Tuning an antibody against a cyclophilin-like protein

The target is a cyclophilin-like domain-containing protein from Sutterellaceae, possibly just one domain of it: MTVGEKSYAVELLENDAARDLMRRLPLEVTFENFGAVERIAYLKKALNLGSAPRETTPAAGDLTYYIPWGNLAVFTGPFRHSPDLVPLGKLSEEALEAVRKSGNTPVHFAVKP

The binder is an antibody Fv, whose heavy and light chains start as: VH: EVQLQQSGAELVKPGASVKLSCTASGFSVSRFLMHWVKQRPEQGLEWIGRINLITDLLKYDPKFQGKATITADTSSNSAYLQLSSLTSEDTAVYYCSRESYRTSQDYWGQGTLVTVSA VL: DIQMTQSPSSLSASLGGKVTITCKASQDISYKLAWYQHKPGKGPRLLIHYASDLQPGIPSRFSGSGSGRDYSFSISNLEPEDIATYYCLQTLKGETFGGGTKLEIK

The predicted pose of the binder on its target:
């Protein structure tokens, strides 16, 4: 994950939805605020979920996919259990802080060389 | 100001098709989920389906598969409902609505009456 | 498909009183439930989403609760403007309205 000229690690889970996201890299998205604890970015095409879990209880640093709207959601704090939220991975503390501060700056996701 | 303006009443014959429109102001239809809902006379509300232009998500209630076609047009900022092979069971008021993120349908049009009569 | 059973189908109550309407889902919907007010000649009005979250601008005399398959909606301190038909809506898998409850004030 790259914001401006700085790069940060994001660790993806081993599930079908996370693998489908990986296959789409490199990917550029712009996050926007929703509520107090979500940074959201829309995908152009819905993820292929396969056998991935469709629910989770998010915590700070979680990277997720919200099924009804087809967006990535990065949680900056805890959130209630969601029966339509797919866990994808986890941001490092530095990556999370970068997303908190990125505003509307484009965020670039790529496979780490 | 968020507003949904629906097209006017329709009087149509059995077997025909009709296309209803719902024009948004105050927001872009490409940024929200747009829904259609049916209410027959003296009956409750029935969800028809929804469309999301961003993520290629289109979903119908099974009862309306083959009857209803939902489309949207970013250039006119409008959603559309086409009803085919009309029968008397299709006589109803049809509502469009907007769904906000993590909420439910929070803004609604005024409704369009479709009357199917021989 | 998820079915919604709403009870009662009609109610009559006094001004200043309290009413309660229930919805039961055919399966666990994990709080994915909304409540709507519908008056003739107007589009429905969203009152509550996520079982208990009150929409901005909706008076606190409206409330919702429940979990799993069983959900309730209440109006306290009834006012004449509350004359309407009320619907629940499940939003977990597609969407399904309850059958509605007509509220009259005597």
């Amino acid at each position: 994950m790259t914001v401006g000229e700085k790069s940060y690690a994001v660790e993806l889970l081993e599930n079908d939805a996370a693998r489908d996201l990986m296959r789409r890299l490199p990917l550029e998205v712009t996050f926007e605020n929703f509520g107090a604890v979500e940074r959201i970015a829309y995908l152009k095409k819905a993820l292929n979920l396969g056998s991935a879990p469709r629910e989770t209880t998010p915590a700070a640093g979680d990277l997720t996919y919200y099924i009804p709207w087809g967006n990535l959601a990065v949680f900056t704090g805890p959130f209630r259990h969601s029966p339509d939220l797919v866990p994808l991975g986890k941001l490092s503390e530095e990556a999370l802080e970068a997303v908190r501060k990125s505003g509307n700056t484009p965020v670039h996701f790529a496979v780490k060389p | 100001e968020v507003q949904l303006q629906q097209s006017g009443a329709e009087l149509v014959k059995p077997g025909a098709s009709v296309k209803l429109s719902c024009t948004a102001s105050g927001f872009s239809v490409s940024r929200f989920l747009m829904h259609w809902v049916k209410q027959r006379p003296e009956q409750g509300l029935e969800w028809i389906g929804r469309i999301n232009l961003i993520t290629d998500l289109l979903k119908y209630d099974p009862k309306f598969q083959g009857k209803a076609t939902i489309t949207a047009d970013t250039s006119s900022n409008s959603a559309y409902l086409q009803l085919s092979s009309l029968t008397s069971e299709d006589t109803a008021v049809y509502y469009c609505s907007r769904e906000s993120y993590r909420t439910s349908q929070d803004y609604w049009g005024q409704g369009t009456l479709v009357t199917v009569s021989a | 498909d998820i079915q919604m059973t709403q009870s009662p189908s009609s109610l009559s109550a006094s001004l200043g009183g309290k009413v309660t309407i229930t919805c039961k889902a055919s399966q666990d919907i994990s709080y994915k439930l909304a409540w709507y007010q519908h008056k003739p000649g107007k589009g429905p009005r969203l009152l509550i989403h996520y079982a208990s979250d009150l929409q901005p601008g909706i008076p606190s005399r409206f409330s919702g609760s429940g979990s799993g398959r069983d959900y309730s909606f209440s109006i306290s301190n009834l006012e004449p403007e509350d004359i309407a038909t009320y619907y629940c809506l499940q939003t977990l898998k597609g969407e399904t309205f309850g059958g509605g409850t007509k509220l009259e004030i005597k």

The site includes the target's helical Trp69, the strand residues Phe34, Glu38, Ile40, Tyr42, Tyr66 and Asn71, and loops spanning Leu43 to Ala46 and Phe79 to Asp84. The heavy chain covers Trp69 and the strands, while the light chain meets the loop around Pro83. Numbering is sequential along each chain, without an antibody numbering scheme.

Every structure and binding effect here is a computed prediction, not a measurement. Each variant is built on and compared with the baseline, the best design so far.

1. Problem: Do heavy-chain L33D and light-chain S30A together reduce the predicted hold on the target? Solution: Yes, greatly, and the baseline stays. Heavy-chain Leu33 originally rests against the target's Trp69, and light-chain Ser30 against its Pro83. The variant has no reliably modelled pose. A charge beside the tryptophan ring may be costly, but the two replacements cannot be judged separately.

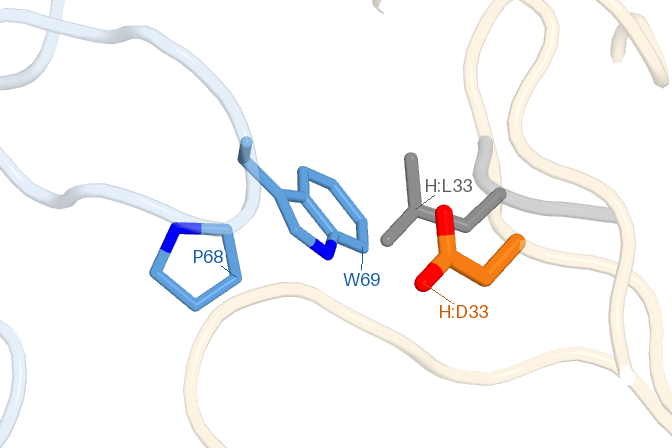
Heavy-chain L33D near the target's Pro68 and Trp69, with the old side chain gray, the new one orange and target residues blue. Here and below, any dashes link polar atoms that lie close in one sampled model; the description keeps to bonds found in a majority of the models.

2. Problem: After heavy-chain N52K, does predicted binding go down? Solution: No, it stays about level, and the replacement is not kept. Like Asn52, this CDR-H2 lysine hydrogen-bonds to the backbone of the target's Trp69, and its longer side chain also lies against Tyr42 and Trp69. Heavy-chain Thr55 and Leu57 gain contacts too, yet the additions bring no clear benefit.

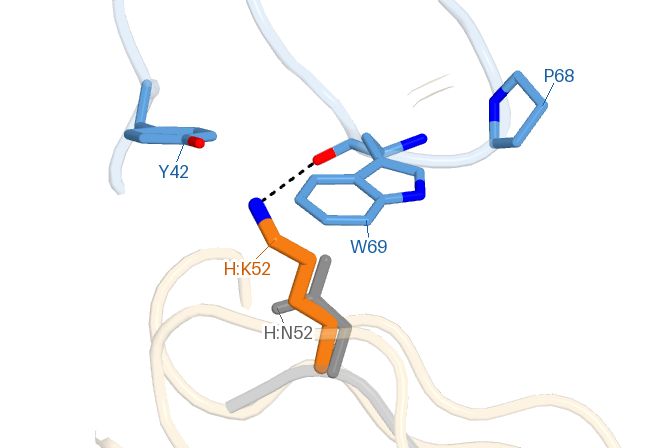
Heavy-chain N52K beside the target's Tyr42, Pro68 and Trp69.

3. Problem: Does heavy-chain N52K combined with light-chain S30G impair modelled binding? Solution: No, it improves binding, and both enter the baseline. Lys52 behaves as before. In CDR-L1, Gly30 only grazes the target's Pro83, where serine packed, and light-chain Lys32 gains a hydrogen bond to the target's Tyr66. Since N52K alone is neutral, the glycine appears to make the difference, at least alongside Lys52, perhaps by letting its loop settle.

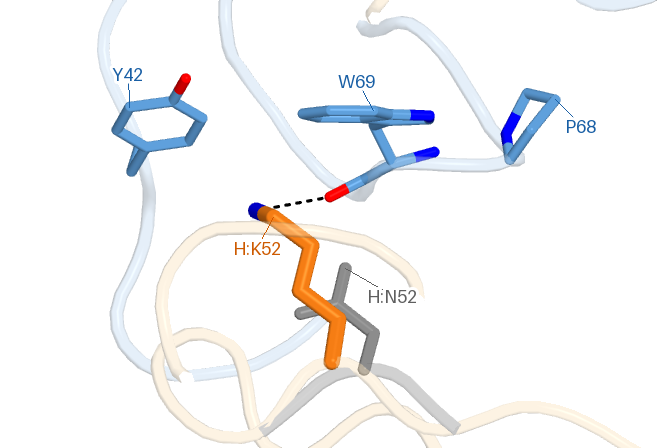
Heavy-chain N52K, one of this variant's two replacements, with the target's Tyr42, Pro68 and Trp69.

4. Problem: Would heavy-chain L33F bind any differently from the baseline? Solution: Yes, far more weakly in the prediction, so Leu33 stays. Either side chain at this CDR-H1 position meets the target's Trp69. Despite some gains elsewhere, heavy-chain Arg31 and Lys52 leave the target's Tyr42, and heavy-chain Thr55 loses its hydrogen bond to the target's Leu43 backbone. The bulkier ring probably displaces its neighbours.

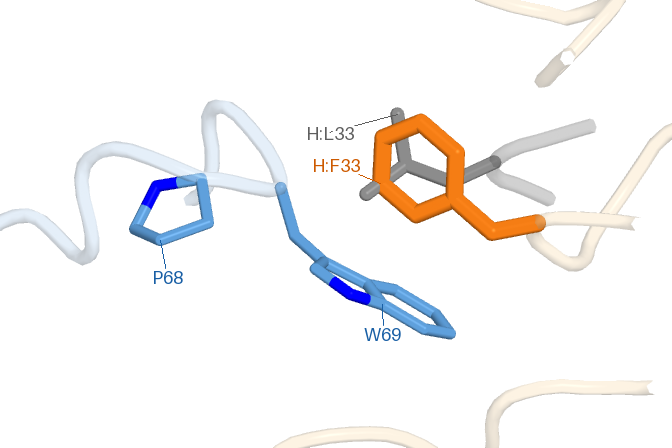
Heavy-chain L33F next to the target's Pro68 and Trp69.

5. Problem: Would heavy-chain R102L help or hurt the computed interaction? Solution: It hurts badly and is dropped. Arg102, in CDR-H3, lies against the target's Phe34, Tyr66 and Phe79 and forms a salt bridge with Glu38. Leucine keeps the aromatic contacts but loses Glu38, suggesting that hydrophobic packing cannot stand in for the charge pair.

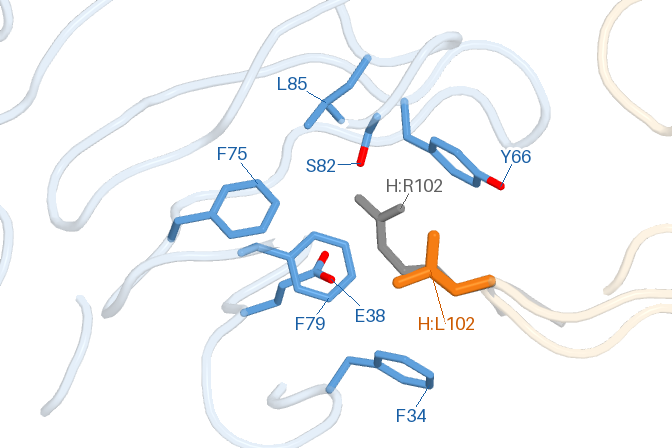
Heavy-chain R102L among the target's Phe34, Glu38, Tyr66 and Phe79.

6. Problem: Does heavy-chain I54L loosen the predicted hold? Solution: No, the hold becomes firmer, and Leu54 joins the baseline. In CDR-H2, Ile54 only brushes the target's Leu43 and Lys44, and leucine brushes just Lys44. Heavy-chain Arg31 loses its contact with the target's Tyr42, and heavy-chain Lys52 its hydrogen bond to Trp69. The contacts do not explain the gain.

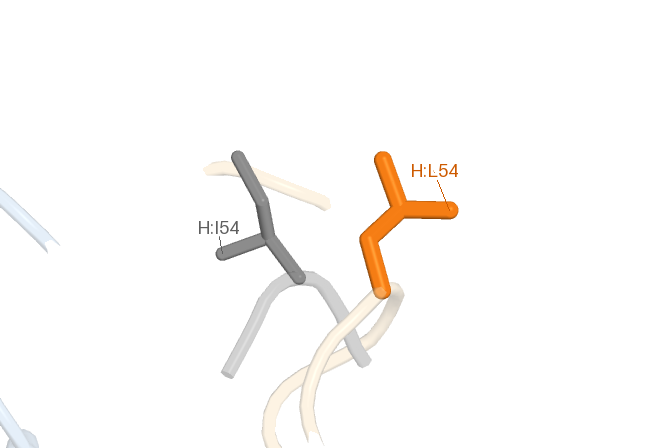
Heavy-chain I54L, with no target residue close enough to be drawn.

7. Problem: With heavy-chain Y101S, does expected binding fall? Solution: Yes, steeply, and Tyr101 stays. This CDR-H3 tyrosine nestles among the target's Phe34, Glu38, Ile40, Tyr66, Trp69 and Asn71, hydrogen-bonding to Glu38 and Asn71. With serine, no trustworthy pose emerges. Serine has a hydroxyl too, but presumably lacks the bulk and reach to use this pocket.

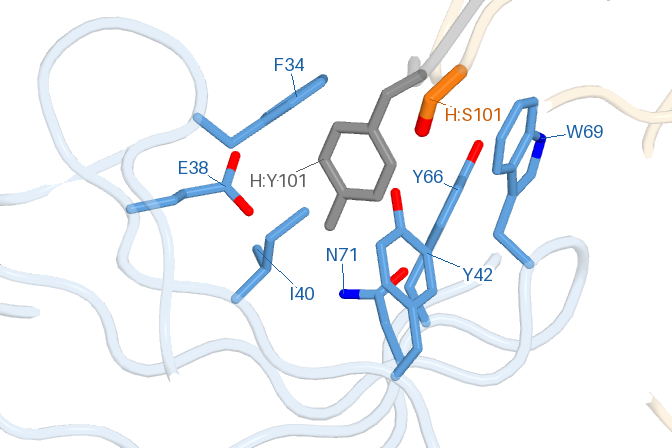
Heavy-chain Y101S amid the target's Phe34, Glu38, Ile40, Tyr66, Trp69 and Asn71.

8. Problem: Does light-chain G30I impair predicted binding? Solution: Yes, binding is impaired, and Gly30 remains. Isoleucine presses against the target's Pro83, which glycine hardly reaches. Serine also packs there and also trails glycine, so room or backbone freedom seems to matter more than that contact.

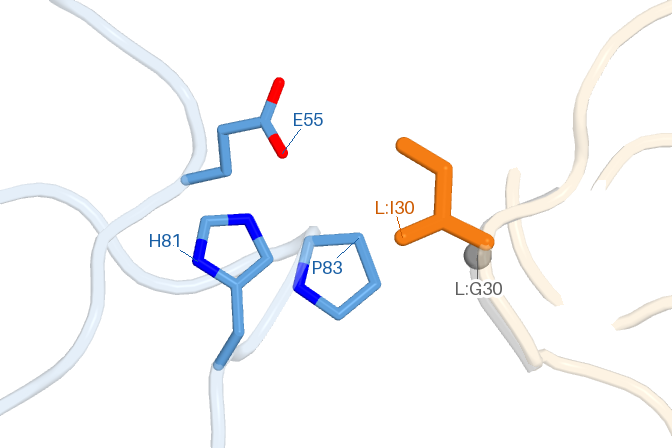
Light-chain G30I near the target's Glu55, His81 and Pro83.

9. Problem: Would heavy-chain Y101M change how strongly the binder is expected to bind? Solution: Yes, it is much weaker, and the baseline stands. Methionine still meets the target's Phe34, Tyr66 and Trp69 and adds Tyr42, but loses Ile40 and the hydrogen bonds to Glu38 and Asn71. Hydrophobic filling alone appears insufficient for a partly polar pocket.

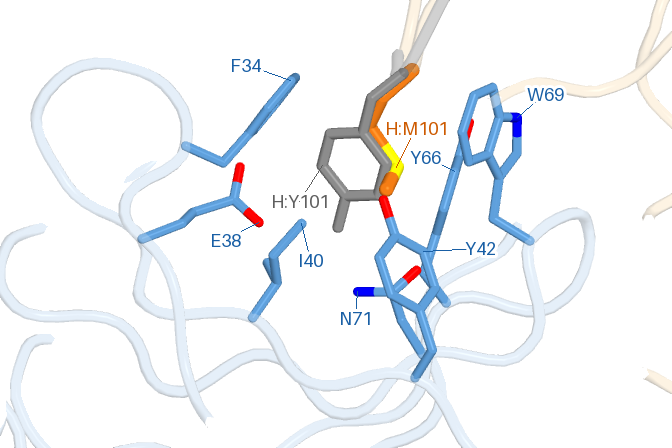
Heavy-chain Y101M with the target's Phe34, Glu38, Tyr42, Tyr66, Trp69 and Asn71.

10. Problem: Would heavy-chain R102P help or hurt in the model? Solution: It hurts severely and is set aside. Proline touches the target's Phe34 and Tyr66 but gives up arginine's contact with Phe79 and its salt bridge to Glu38. As with leucine, the missing charge is a likely cause, and proline may also constrain the loop.

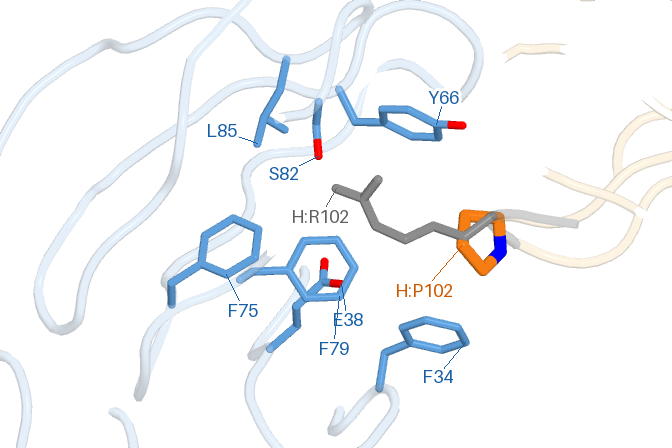
Heavy-chain R102P facing the target's Phe34, Glu38, Tyr66 and Phe79.

11. Problem: Does light-chain Y50P reduce the computed hold? Solution: No, the hold is about the same, and the baseline keeps Tyr50. This CDR-L2 tyrosine leans on the target's Arg80 and hydrogen-bonds to the His81 backbone, whereas proline only skims Arg80. These contacts apparently contribute little, or something unseen offsets their loss.

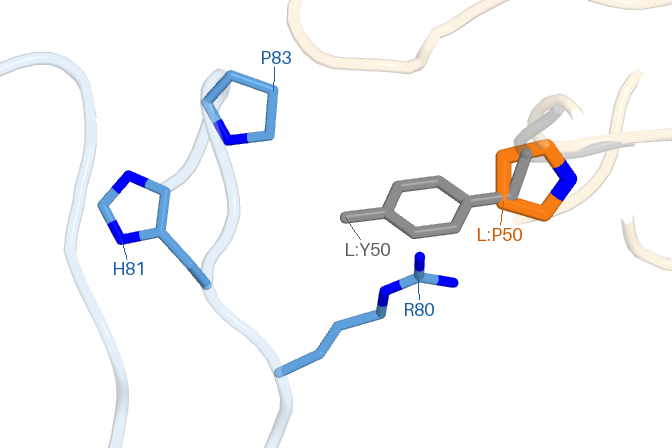
Light-chain Y50P beside the target's Arg80, His81 and Pro83.

12. Problem: After heavy-chain F32A and L57T, does predicted binding go down? Solution: Yes, sharply, and neither is kept. Phe32 in CDR-H1 and Leu57 in CDR-H2 both lie against the target's Trp69, and the variant cannot be placed with confidence. Shrinking both plausibly strips hydrophobic cover from the tryptophan, though each one's share is unknown.

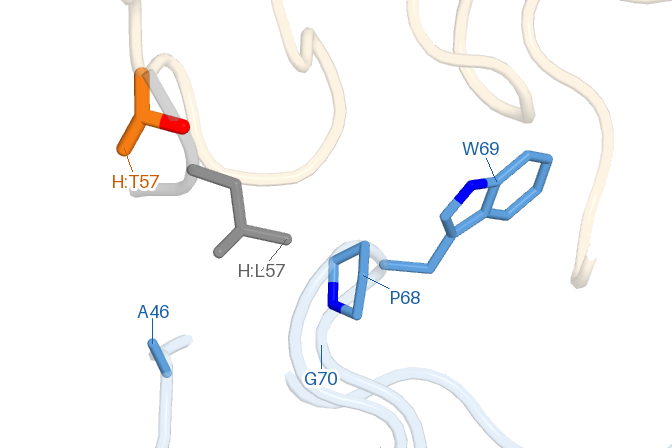
Heavy-chain L57T, one of this variant's two replacements, near the target's Ala46, Pro68, Trp69 and Gly70.

13. Problem: Does heavy-chain T55F impair modelled binding? Solution: Yes, heavily, so Thr55 stays. The CDR-H2 threonine rests on the target's Lys44, and phenylalanine adds Leu43. Meanwhile heavy-chain Arg102 loses the target's Phe79, hinting that the large ring shifts the binder's seating across the site.

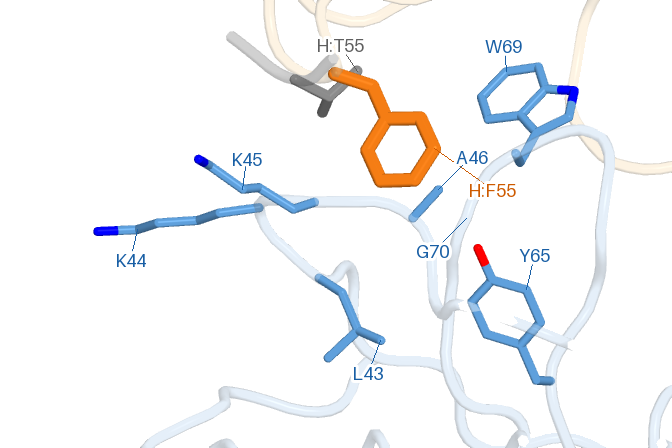
Heavy-chain T55F by the target's Leu43, Lys44, Lys45 and Ala46.

14. Problem: Would heavy-chain Y101H bind any differently from the baseline? Solution: Yes, the prediction is far weaker, and tyrosine remains. Histidine preserves most of the packing and the hydrogen bond to the target's Asn71, but misses Glu38. Heavy-chain Arg102 also loses packing against the target's Glu38 and Phe79. Taken with serine and methionine, this suggests that the pocket needs both a ring and a polar tip reaching Glu38.

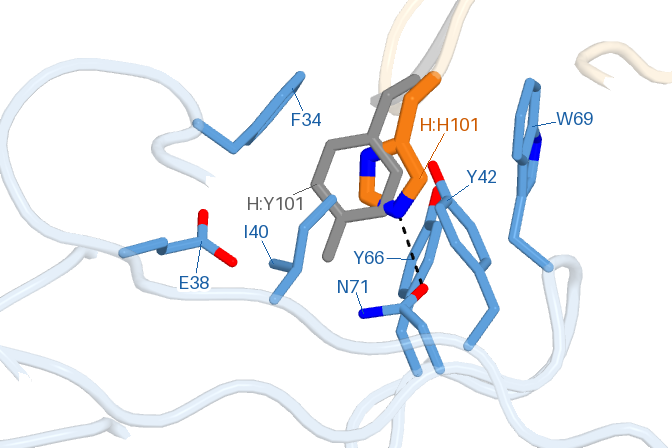
Heavy-chain Y101H among the target's Phe34, Glu38, Ile40, Tyr66, Trp69 and Asn71.

15. Problem: Would heavy-chain E99D help or hurt the predicted interaction? Solution: It helps, and Asp99 enters the baseline. In CDR-H3, Glu99 hydrogen-bonds to the target's Trp69, while aspartate simply packs against it. Light-chain Leu92 also gains contact with the target's Asp84. The shorter acid may allow a snugger fit that outweighs the lost bond.

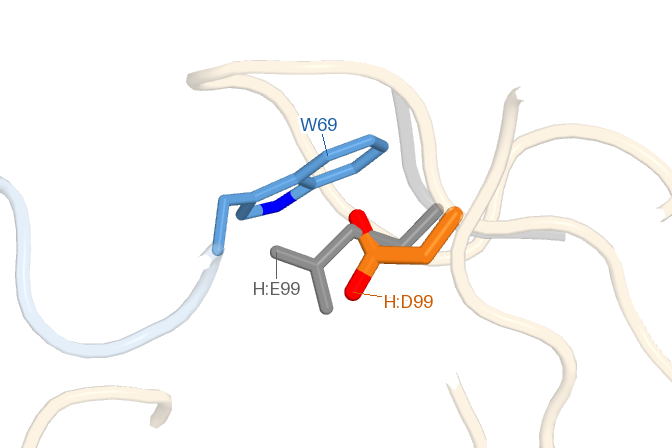
Heavy-chain E99D next to the target's Trp69.

16. Problem: Do heavy-chain L57M and light-chain Y50T weaken the expected hold? Solution: Yes, greatly, and both are discarded. Met57 keeps leucine's contact with the target's Trp69 and adds Ala46 and Gly70, while Thr50 scarcely reaches Arg80, where tyrosine packed. Heavy-chain Asp56 loses its grip on the target's Lys44, Lys45 and Ala46. That loss may explain the drop, but neither replacement is tested alone.

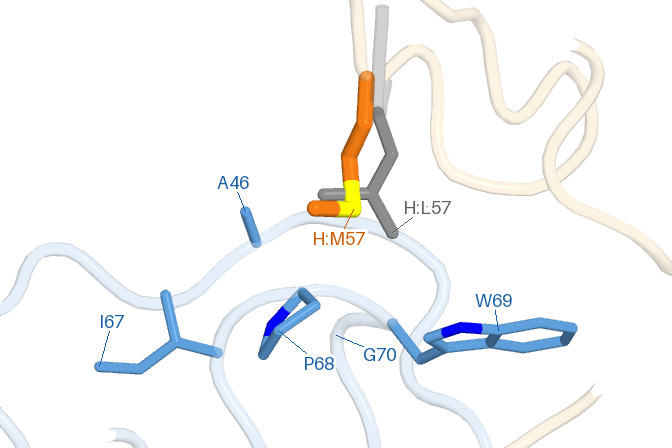
Heavy-chain L57M, one of this variant's two replacements, with the target's Ala46, Trp69 and Gly70.

17. Problem: With heavy-chain R102V, does computed binding go down? Solution: Yes, drastically, and Arg102 stays. Arginine spans the target's Phe34, Tyr66 and Phe79 and pairs with Glu38, though it sits near the like-charged Arg80. Valine yields no dependable pose. Any relief from repulsion seems small beside the loss of reach and charge pairing.

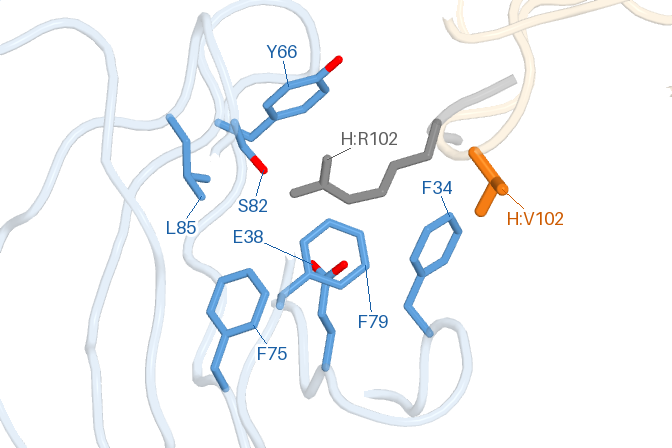
Heavy-chain R102V near the target's Phe34, Glu38, Tyr66 and Phe79.

18. Problem: Does heavy-chain D56Y impair predicted binding? Solution: Yes, profoundly, and Asp56 is retained. This CDR-H2 aspartate makes a backbone-to-backbone hydrogen bond with the target's Lys44, lies against Lys45 and hydrogen-bonds to the Ala46 backbone. Tyrosine merely packs on Lys44, and neighbouring contacts rearrange. A small acid probably suits this lysine-bearing loop and its accessible backbone better than a bulky ring.

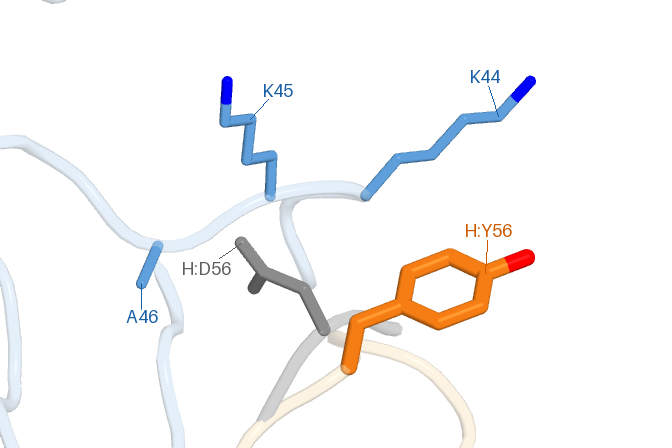
Heavy-chain D56Y against the target's Lys44, Lys45 and Ala46.

The best design overall is variant 15, carrying heavy-chain N52K, I54L and E99D and light-chain S30G. It is predicted to bind far better than the starting design, with a confidently modelled interface.

Its sequence is: VH: EVQLQQSGAELVKPGASVKLSCTASGFSVSRFLMHWVKQRPEQGLEWIGRIKLLTDLLKYDPKFQGKATITADTSSNSAYLQLSSLTSEDTAVYYCSRDSYRTSQDYWGQGTLVTVSA VL: DIQMTQSPSSLSASLGGKVTITCKASQDIGYKLAWYQHKPGKGPRLLIHYASDLQPGIPSRFSGSGSGRDYSFSISNLEPEDIATYYCLQTLKGETFGGGTKLEIK

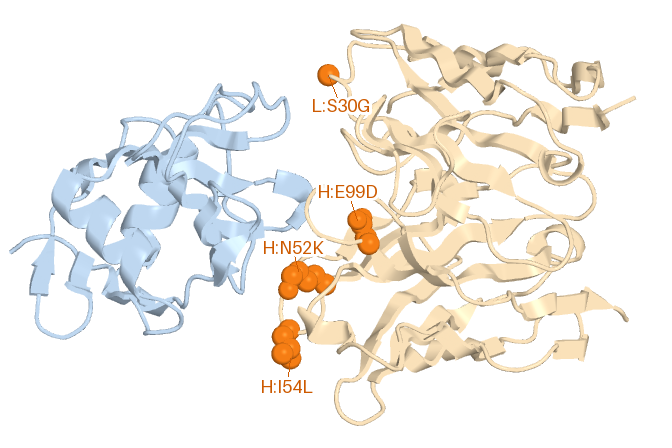
The whole final complex, with the target pale blue, the binder pale orange and the side chains that differ from the start as orange spheres.

What does this target want from a binder? At the centre, the predictions favor heavy-chain Tyr101 and Arg102, which combine packing against the target's aromatic residues with polar bonds to its Glu38. Every replacement tried at either position fares far worse. Around the target's Trp69, they favor the hydrophobic cover of heavy-chain Phe32, Leu33 and Leu57, along with the short Asp99. Beside the target's Lys44 loop, they favor compact heavy-chain Thr55 and Asp56, with leucine at position 54.

On the light chain, the predictions favor glycine at position 30, tested alongside heavy-chain Lys52, while position 50 tolerates proline. Salt bridges from light-chain Lys32 to the target's Asp84 and from heavy-chain Arg31 to its Glu32 persist, though their value is untested. The predictions argue against aromatic bulk at heavy-chain positions 33, 55 and 56, and against giving up the bonds to the target's Glu38. Extra contact alone is a poor guide, since the modelled gains come with side chains that touch the target only lightly or give up a hydrogen bond.